Client: The target is a PqqD family protein, or possibly one domain of it, with this sequence: MLAPAEMSADACPQRSEHVQARKVGRDTLVVHLLLKQYHVLNHIAGRIWDLADGTHSGDDIAATIAAEFNADRGAVGDDVANTLQLLTDLRLIELKVAP

The starting design is an 85-residue minibinder: QLFPFPVTTYDLETALKLFLKFVDDSDDEELKELVHEAYEIFKSIDDEDEEELIEIIIAILSMIIRYFKRHGGDPSKFLYLFNED

Backbone model:
Amino acid sequence: MLAPAEMSADACPQRSEHVQARKVGRDTLVVHLLLKQYHVLNHIAGRIWDLADGTHSGDDIAATIAAEFNADRGAVGDDVANTLQLLTDLRLIELKVAP
Amino acid sequence: QLFPFPVTTYDLETALKLFLKFVDDSDDEELKELVHEAYEIFKSIDDEDEEELIEIIIAILSMIIRYFKRHGGDPSKFLYLFNED
């Protein structure tokens, strides 16, 4: 079980400099060669990945995803937070405090 | 959960070895060559030109993933197409 302690409303997820990514159809392929892993992000996770550029809070990302996928903001919020935590645990993003 | 399985994680060496075994029985020579080249690049990775090598490997893996999707496959399912002794 992984602790979610670093996912605050003010944190701005940022893609790690140690990974590379490419779109493959609707999915996103992310490769971490140092960890010798690759990851297939589905369409929605790929959009979360796109928004993880250090300038959007987790809350901003959730709002954007809810609007883009015409989904309930409350239901999306938990899924986005869990996805961001998973990407952090896999070393694919870092949590950056907004300036 | 609104979005099941947002991320699927694969061990790169294990996946490339399984892809090698899978494509060795394939009539698709282009895919066979791509998978073998990806594995050789993976074995030769060093830290000094990592970014360029990563770009090449991502391109090759992207083609492999697209191949499985075109042929009705999920890359995570190739283990079911593979027999171990």

How does it sit?

Consultant: All structures here are modelled, and every effect on binding comes from calculation rather than experiment. The binder's strand pairs with the target's, through backbone hydrogen bonds from T8 to target V40 and from Y10 to target Y38. Its N-terminal loop lies against target I44, V76 and D79, while its third helix crosses target Q20, R22, V24 and V31.

Client: The first candidate is P6S/A59D. P6 shares a backbone hydrogen bond with target N42, and A59 has no lasting contact.

Consultant: The pair is computed to be favorable and becomes the working design. S6 keeps that bond and adds another to target N42, while D59 forms a salt bridge with target R22. Either could explain the gain.

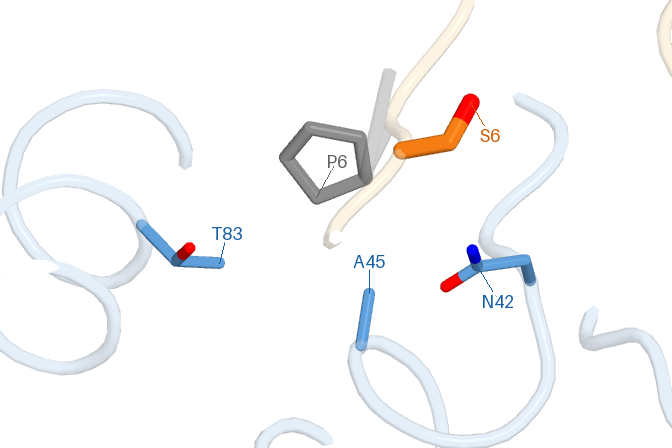
P6S near target N42, A45 and T83, with the old side chain gray, the new one orange and target residues blue. In every panel, a dashed line is a polar contact in that particular model; some don't hold up in repeat predictions, and the text doesn't count them.

Client: What about Y10P/D59Y/F78S? Y10 pairs with target Y38 and rests on Y38 and V40, D59 bridges to target R22, and F78 makes no regular contact.

Consultant: This is predicted to destabilize the complex severely, and no reliable pose emerges. Proline lacks the amide hydrogen used in strand pairing, and tyrosine cannot form a salt bridge, so there is more than one suspect.

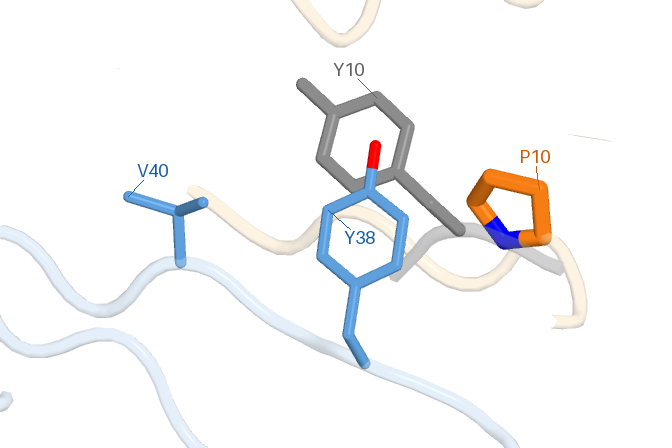
Y10P beside target Y38 and V40.

Client: Next is F5I/F19E/K69L. F5 lies against target I44, I48, D79 and V80. F19 grazes target Y38, and K69 now only brushes target V24 and D27.

Consultant: The set is computed to be unfavorable. I5 finds much the same patch, E19 stays marginal and L69 loses touch, while binder V7, I45 and I54 shed contacts. Putting a charge in place of F19 might disturb the binder's fold, but no substitution is isolated.

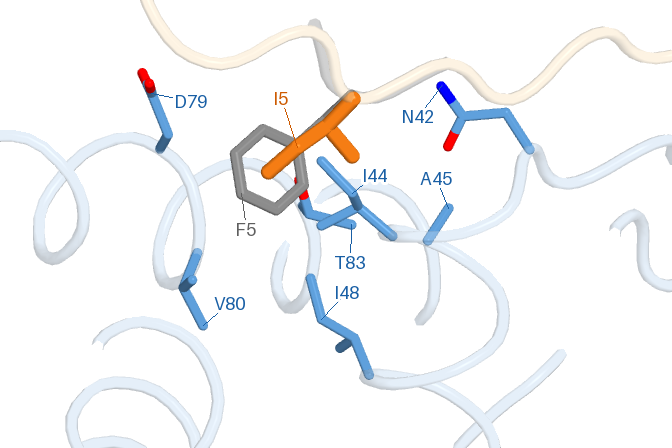
F5I among target N42, I44, A45, I48, D79, V80 and T83.

Client: And T9I/L12F/I45L? T9 touches target Q37 and hydrogen-bonds to H39. L12 bonds to the backbone of target K36 and contacts Y38, and I45 sits on target L33.

Consultant: Together they are computed to be highly unfavorable, with no dependable pose. Isoleucine lacks threonine's hydroxyl and phenylalanine may crowd the end of the strand, though both explanations are guesses.

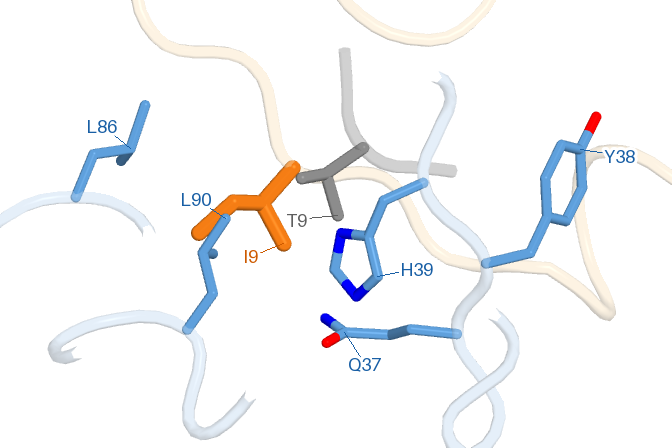
T9I, laid onto the earlier design's pose, with target Q37, Y38, H39, L86 and L90.

Client: How does F5W/E50R fare? F5 occupies the patch around target I44 and I48, and E50 leans on target L34.

Consultant: It is computed to be about neutral, so the working design stands. W5 exchanges target I48 and V80 for N82, T83 and L86, and R50 only skims target L33 and L34. The patch seems to accept a larger ring, although opposing effects could cancel.

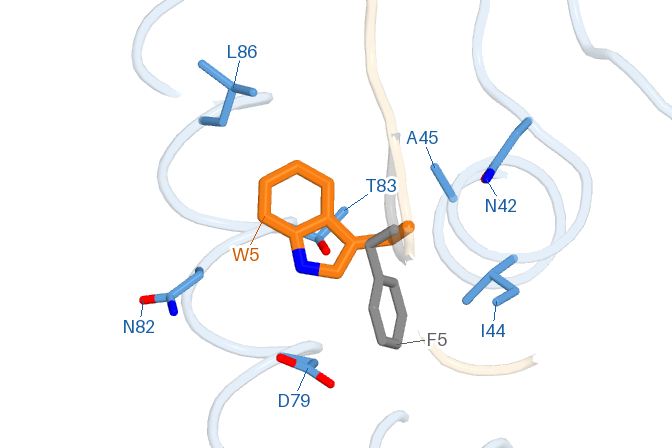
F5W among target N42, I44, A45, D79, N82, T83 and L86.

Client: Take K69W alone, where the lysine brushes target V24 and D27.

Consultant: Predicted stability hardly moves. W69 settles against target D27, but a contact at this polar rim apparently adds little.

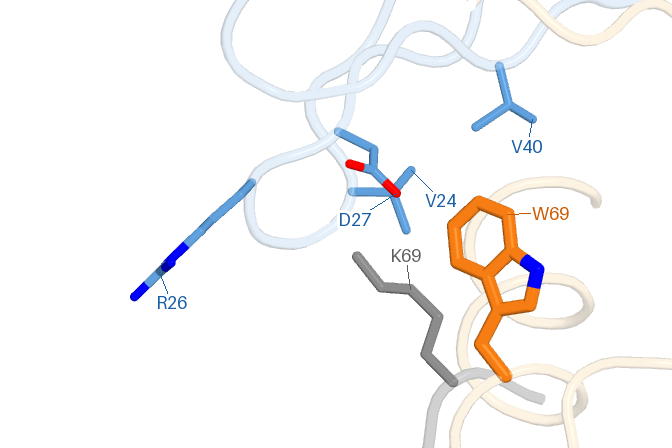
K69W near target V24, R26, D27 and V40.

Client: What of A15F/I65L? A15 touches target Y38, and binder I65 touches target V24.

Consultant: These are predicted to destabilize the complex. Both new residues keep the same partners, and binder E50 slips off target L34. The contacts explain little, though phenylalanine may be too bulky for an alanine's space.

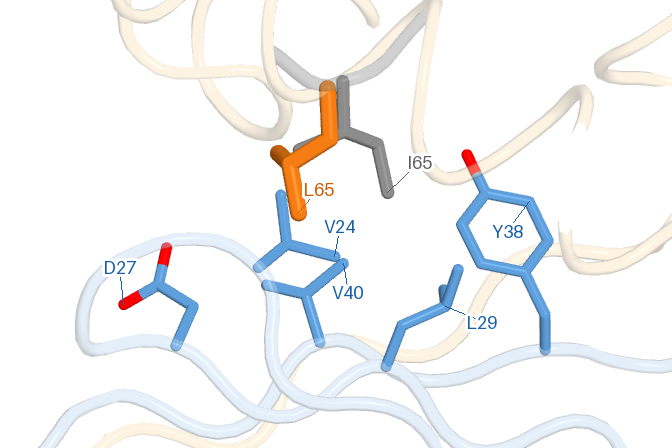
I65L near target V24, D27, L29, Y38 and V40.

Client: Suppose that same contact with target V24 is changed by I65R.

Consultant: The computed effect is essentially nil. R65 leaves the interface, while binder F82 reaches target V24 and other contacts shuffle, which may compensate.

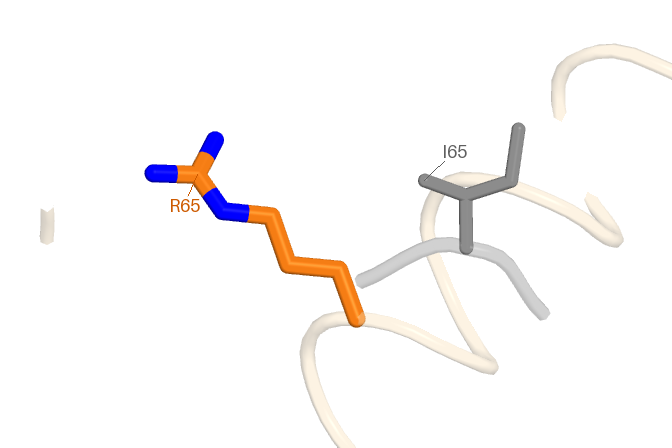
I65R, with the old binder laid onto the new pose and no target residue close enough to draw.

Client: Then F42V, in the second helix, where the phenylalanine presses on target K36?

Consultant: That is predicted to stabilize the complex greatly, and the candidate becomes the working design. V42 still touches target K36 and gains a backbone hydrogen bond with it. Binder E55 now lies against target Q20, and R66 bonds to the backbone of target K23. A smaller side chain probably lets the helices seat more closely.

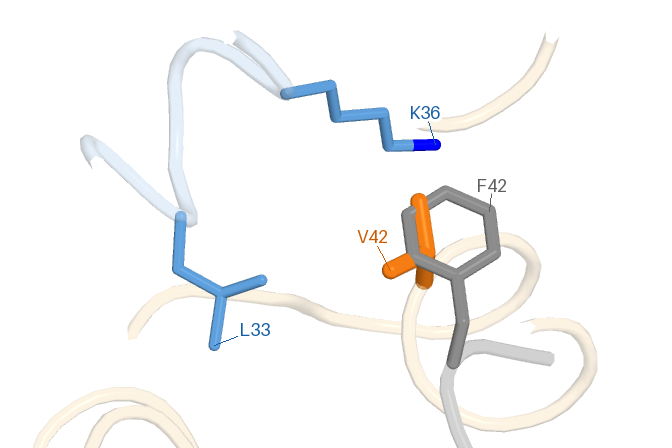
F42V beside target L33 and K36.

Client: How about E50Q? The glutamate rests on target L34.

Consultant: It is computed to be unfavorable. Q50 holds no contact, and binder E55 loses target Q20, although D49 gains a hydrogen bond to target H18. The third helix may shift. Charge alone is a doubtful explanation, since the earlier candidate containing E50R broke even.

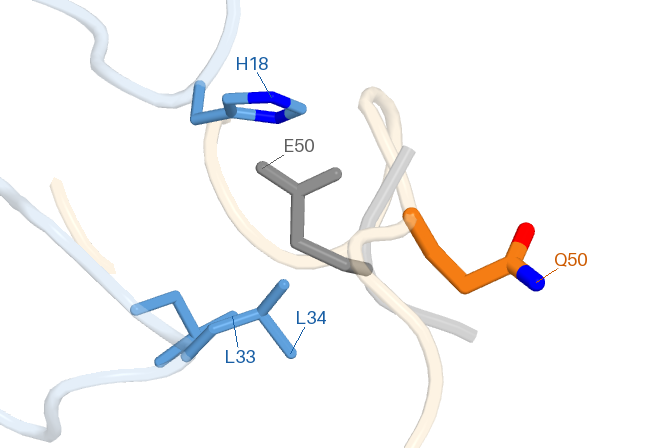
E50Q near target H18, L33 and L34.

Client: Consider E13K/I58D. E13 scarcely reaches target K36, while I58 nestles among target Q20, A21, R22, L29 and V31.

Consultant: The prediction is a large destabilization. D58 forms a salt bridge with target R22 but gives up the broad packing, K13 makes no lasting contact, and binder V42 loses target K36. A carboxylate probably suits this partly nonpolar surface poorly, though E13K may contribute.

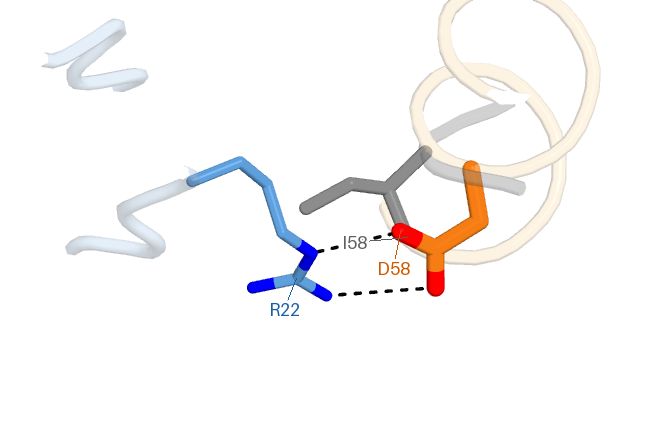
I58D with target R22, the old binder laid onto the new pose.

Client: What happens with D11V/V42T/R66I? D11 grazes target K36, V42 touches and bonds to it, and R66 bonds to the backbone of target K23.

Consultant: The combination is computed to be unfavorable. V11 and T42 only skim target K36, and I66 lies on target V24 instead. The hydrogen bonds gained with F42V are gone, a plausible cause, but the blame cannot be divided.

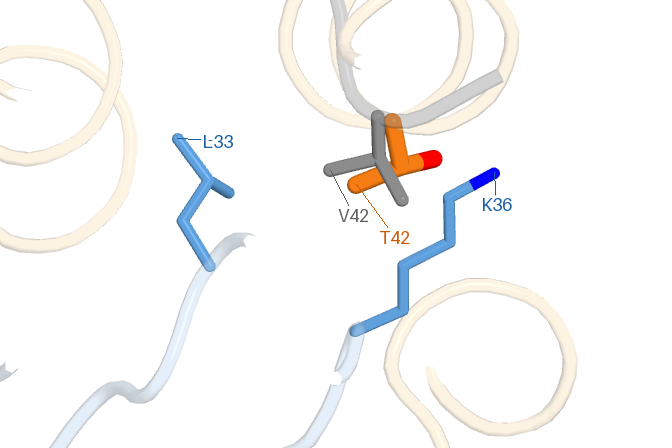
V42T beside target L33 and K36.

Client: And I45V by itself? The isoleucine contacts target L33 and K36.

Consultant: It is computed to make no real difference and is not carried forward. V45 keeps target L33, and binder K43 picks up a backbone hydrogen bond with target K36. The extra carbon appears dispensable.

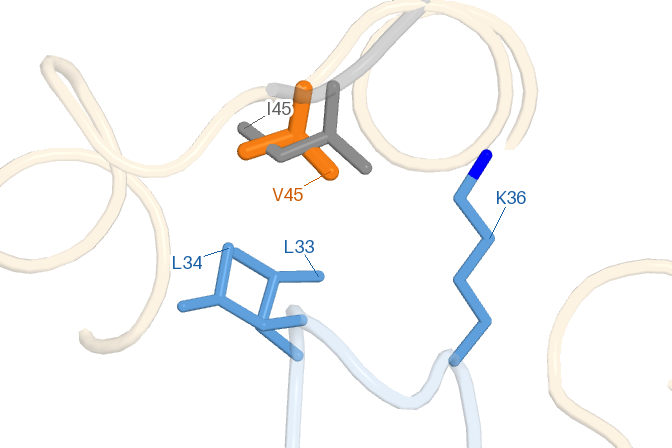
I45V near target L33, L34 and K36.

Client: I58G removes the side chain lying across target Q20, A21, R22, L29 and V31. What follows?

Consultant: It is predicted to destabilize the complex sharply. G58 is barely within reach of target R22, V24 and L29, and binder E55 and I65 lose contacts too. Glycine fills no space and tends to weaken helices. Read alongside I58D, this suggests a need for nonpolar bulk.

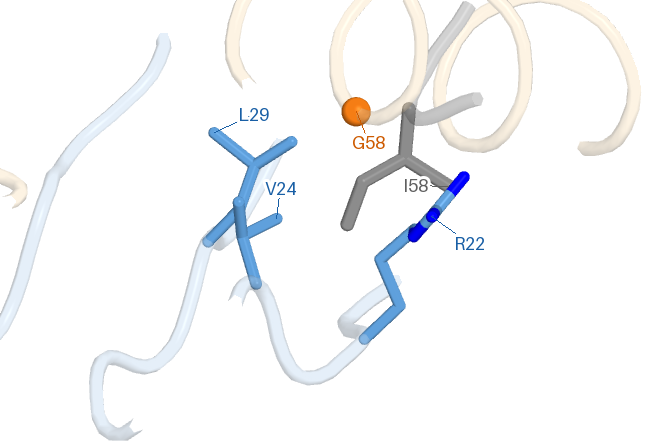
I58G near target R22, V24 and L29, the old binder laid onto the new pose.

Client: What does Y10A do, where the tyrosine pairs with target Y38 and covers Y38 and V40?

Consultant: It is computed to be strongly unfavorable. The binder adopts a different pose, with A10 out of contact. Alanine can still make backbone hydrogen bonds, so the ring itself probably helps hold the strand in place.

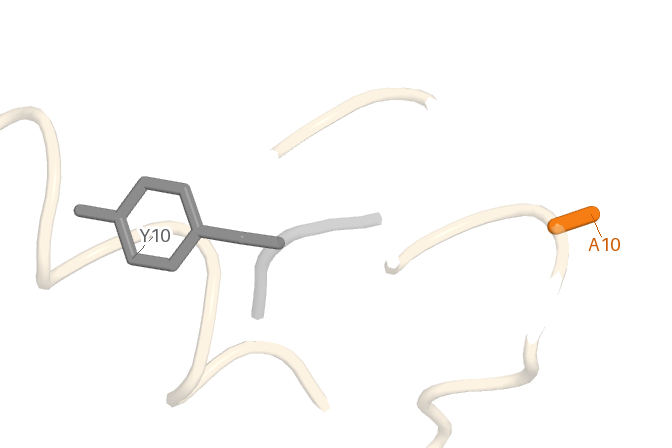
Y10A, with the old binder laid onto the new pose and no target residue near enough to show.

Client: Next door is D11T. The aspartate only grazes target K36.

Consultant: A large destabilization is predicted. T11 skims target K36 and Q37, while binder V42, E50 and E55 all lose interactions. Its own contacts don't account for this. Aspartate may cap the binder's first helix or attract the target lysine, and the candidate containing D11V also fell back.

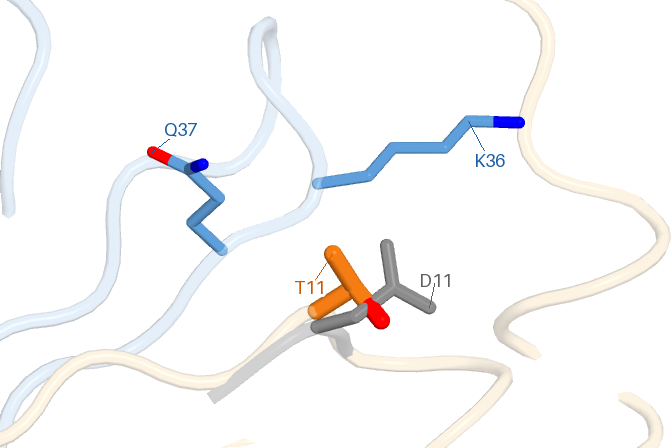
D11T beside target K36 and Q37.

Client: What about F5I/I45V/I57F? F5 lies on target I44, I48, D79 and V80, I45 on target L33 and K36, and I57 on target L33.

Consultant: This set is predicted to stabilize the complex and becomes the working design. I5 trades target V80 for A45 and T83, V45 keeps target L33, and F57 spans target V31 and L33. Binder F3 also reaches target I65. Wider nonpolar coverage may be the reason. I45V was neutral alone and F5I appeared in an unfavorable set, so I57F is tempting to credit, but it is never isolated.

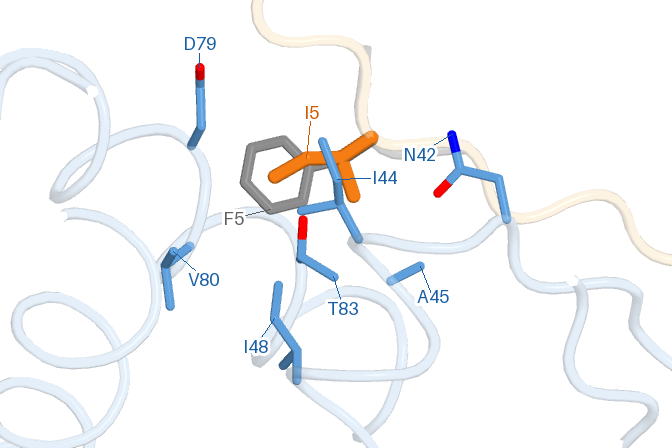
F5I surrounded by target N42, I44, A45, I48, D79, V80 and T83.

Client: And Q1N/F3N? Q1 has no regular partner, while F3 touches target I44, I65, F69, A71, V76 and D79.

Consultant: The pair is computed to be roughly neutral and is not kept. N1 stays free, N3 just brushes target I44, and binder L2 moves onto target V76. That may compensate, but the contacts don't fully explain why losing the ring costs so little.

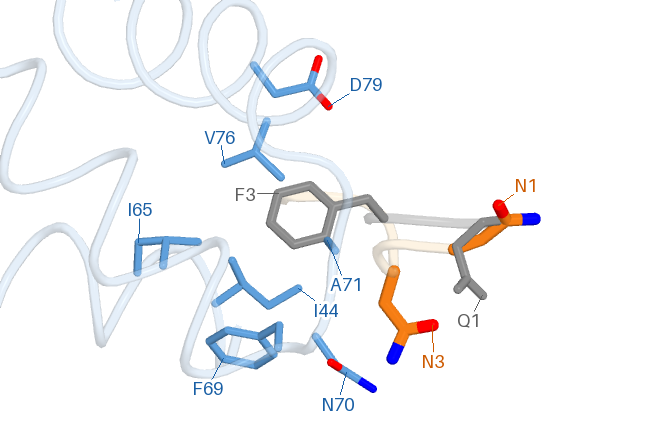
F3N, from Q1N/F3N, near target I44, I65, F69, N70, A71, V76 and D79.

Client: Which design is best overall?

Consultant: The one carrying F5I/P6S/F42V/I45V/I57F/A59D. Its modelled interface is confident, and it is predicted to bind far better than the start. Its sequence is: QLFPISVTTYDLETALKLFLKFVDDSDDEELKELVHEAYEIVKSVDDEDEEELIEIFIDILSMIIRYFKRHGGDPSKFLYLFNED

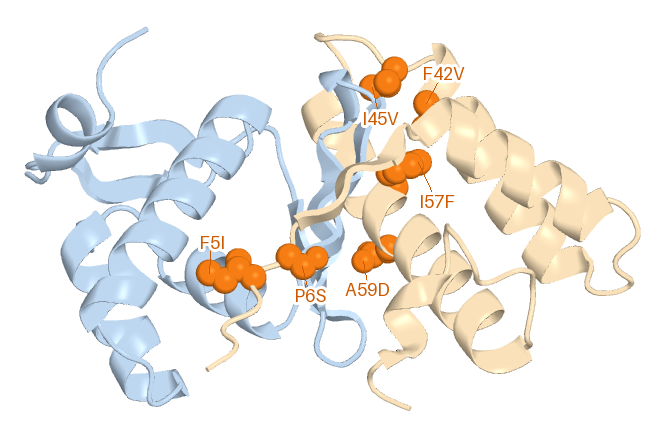
The final complex, with the target pale blue, the binder pale orange and side chains that differ from the start as orange spheres.

Client: So what does this target want from a binder?

Consultant: The predictions favor a strand paired with target Y38 and V40, with tyrosine at binder position 10 and aspartate at 11. They favor valine over phenylalanine at 42, beside target K36, and a nonpolar side chain such as isoleucine at 58, over target Q20, R22 and V31. Glutamate does better than glutamine at 50.

Less certainly, because they arrived in groups, they favor serine at binder position 6 for target N42, aspartate at 59 for target R22, and nonpolar residues at 5 and 57 for the patches around target I44 and L33. Binder positions 3, 65 and 69 look tolerant, as does valine at 45. They argue against removing the ring at 10, replacing the aspartate at 11, or giving up the packing at 58, even in exchange for a salt bridge.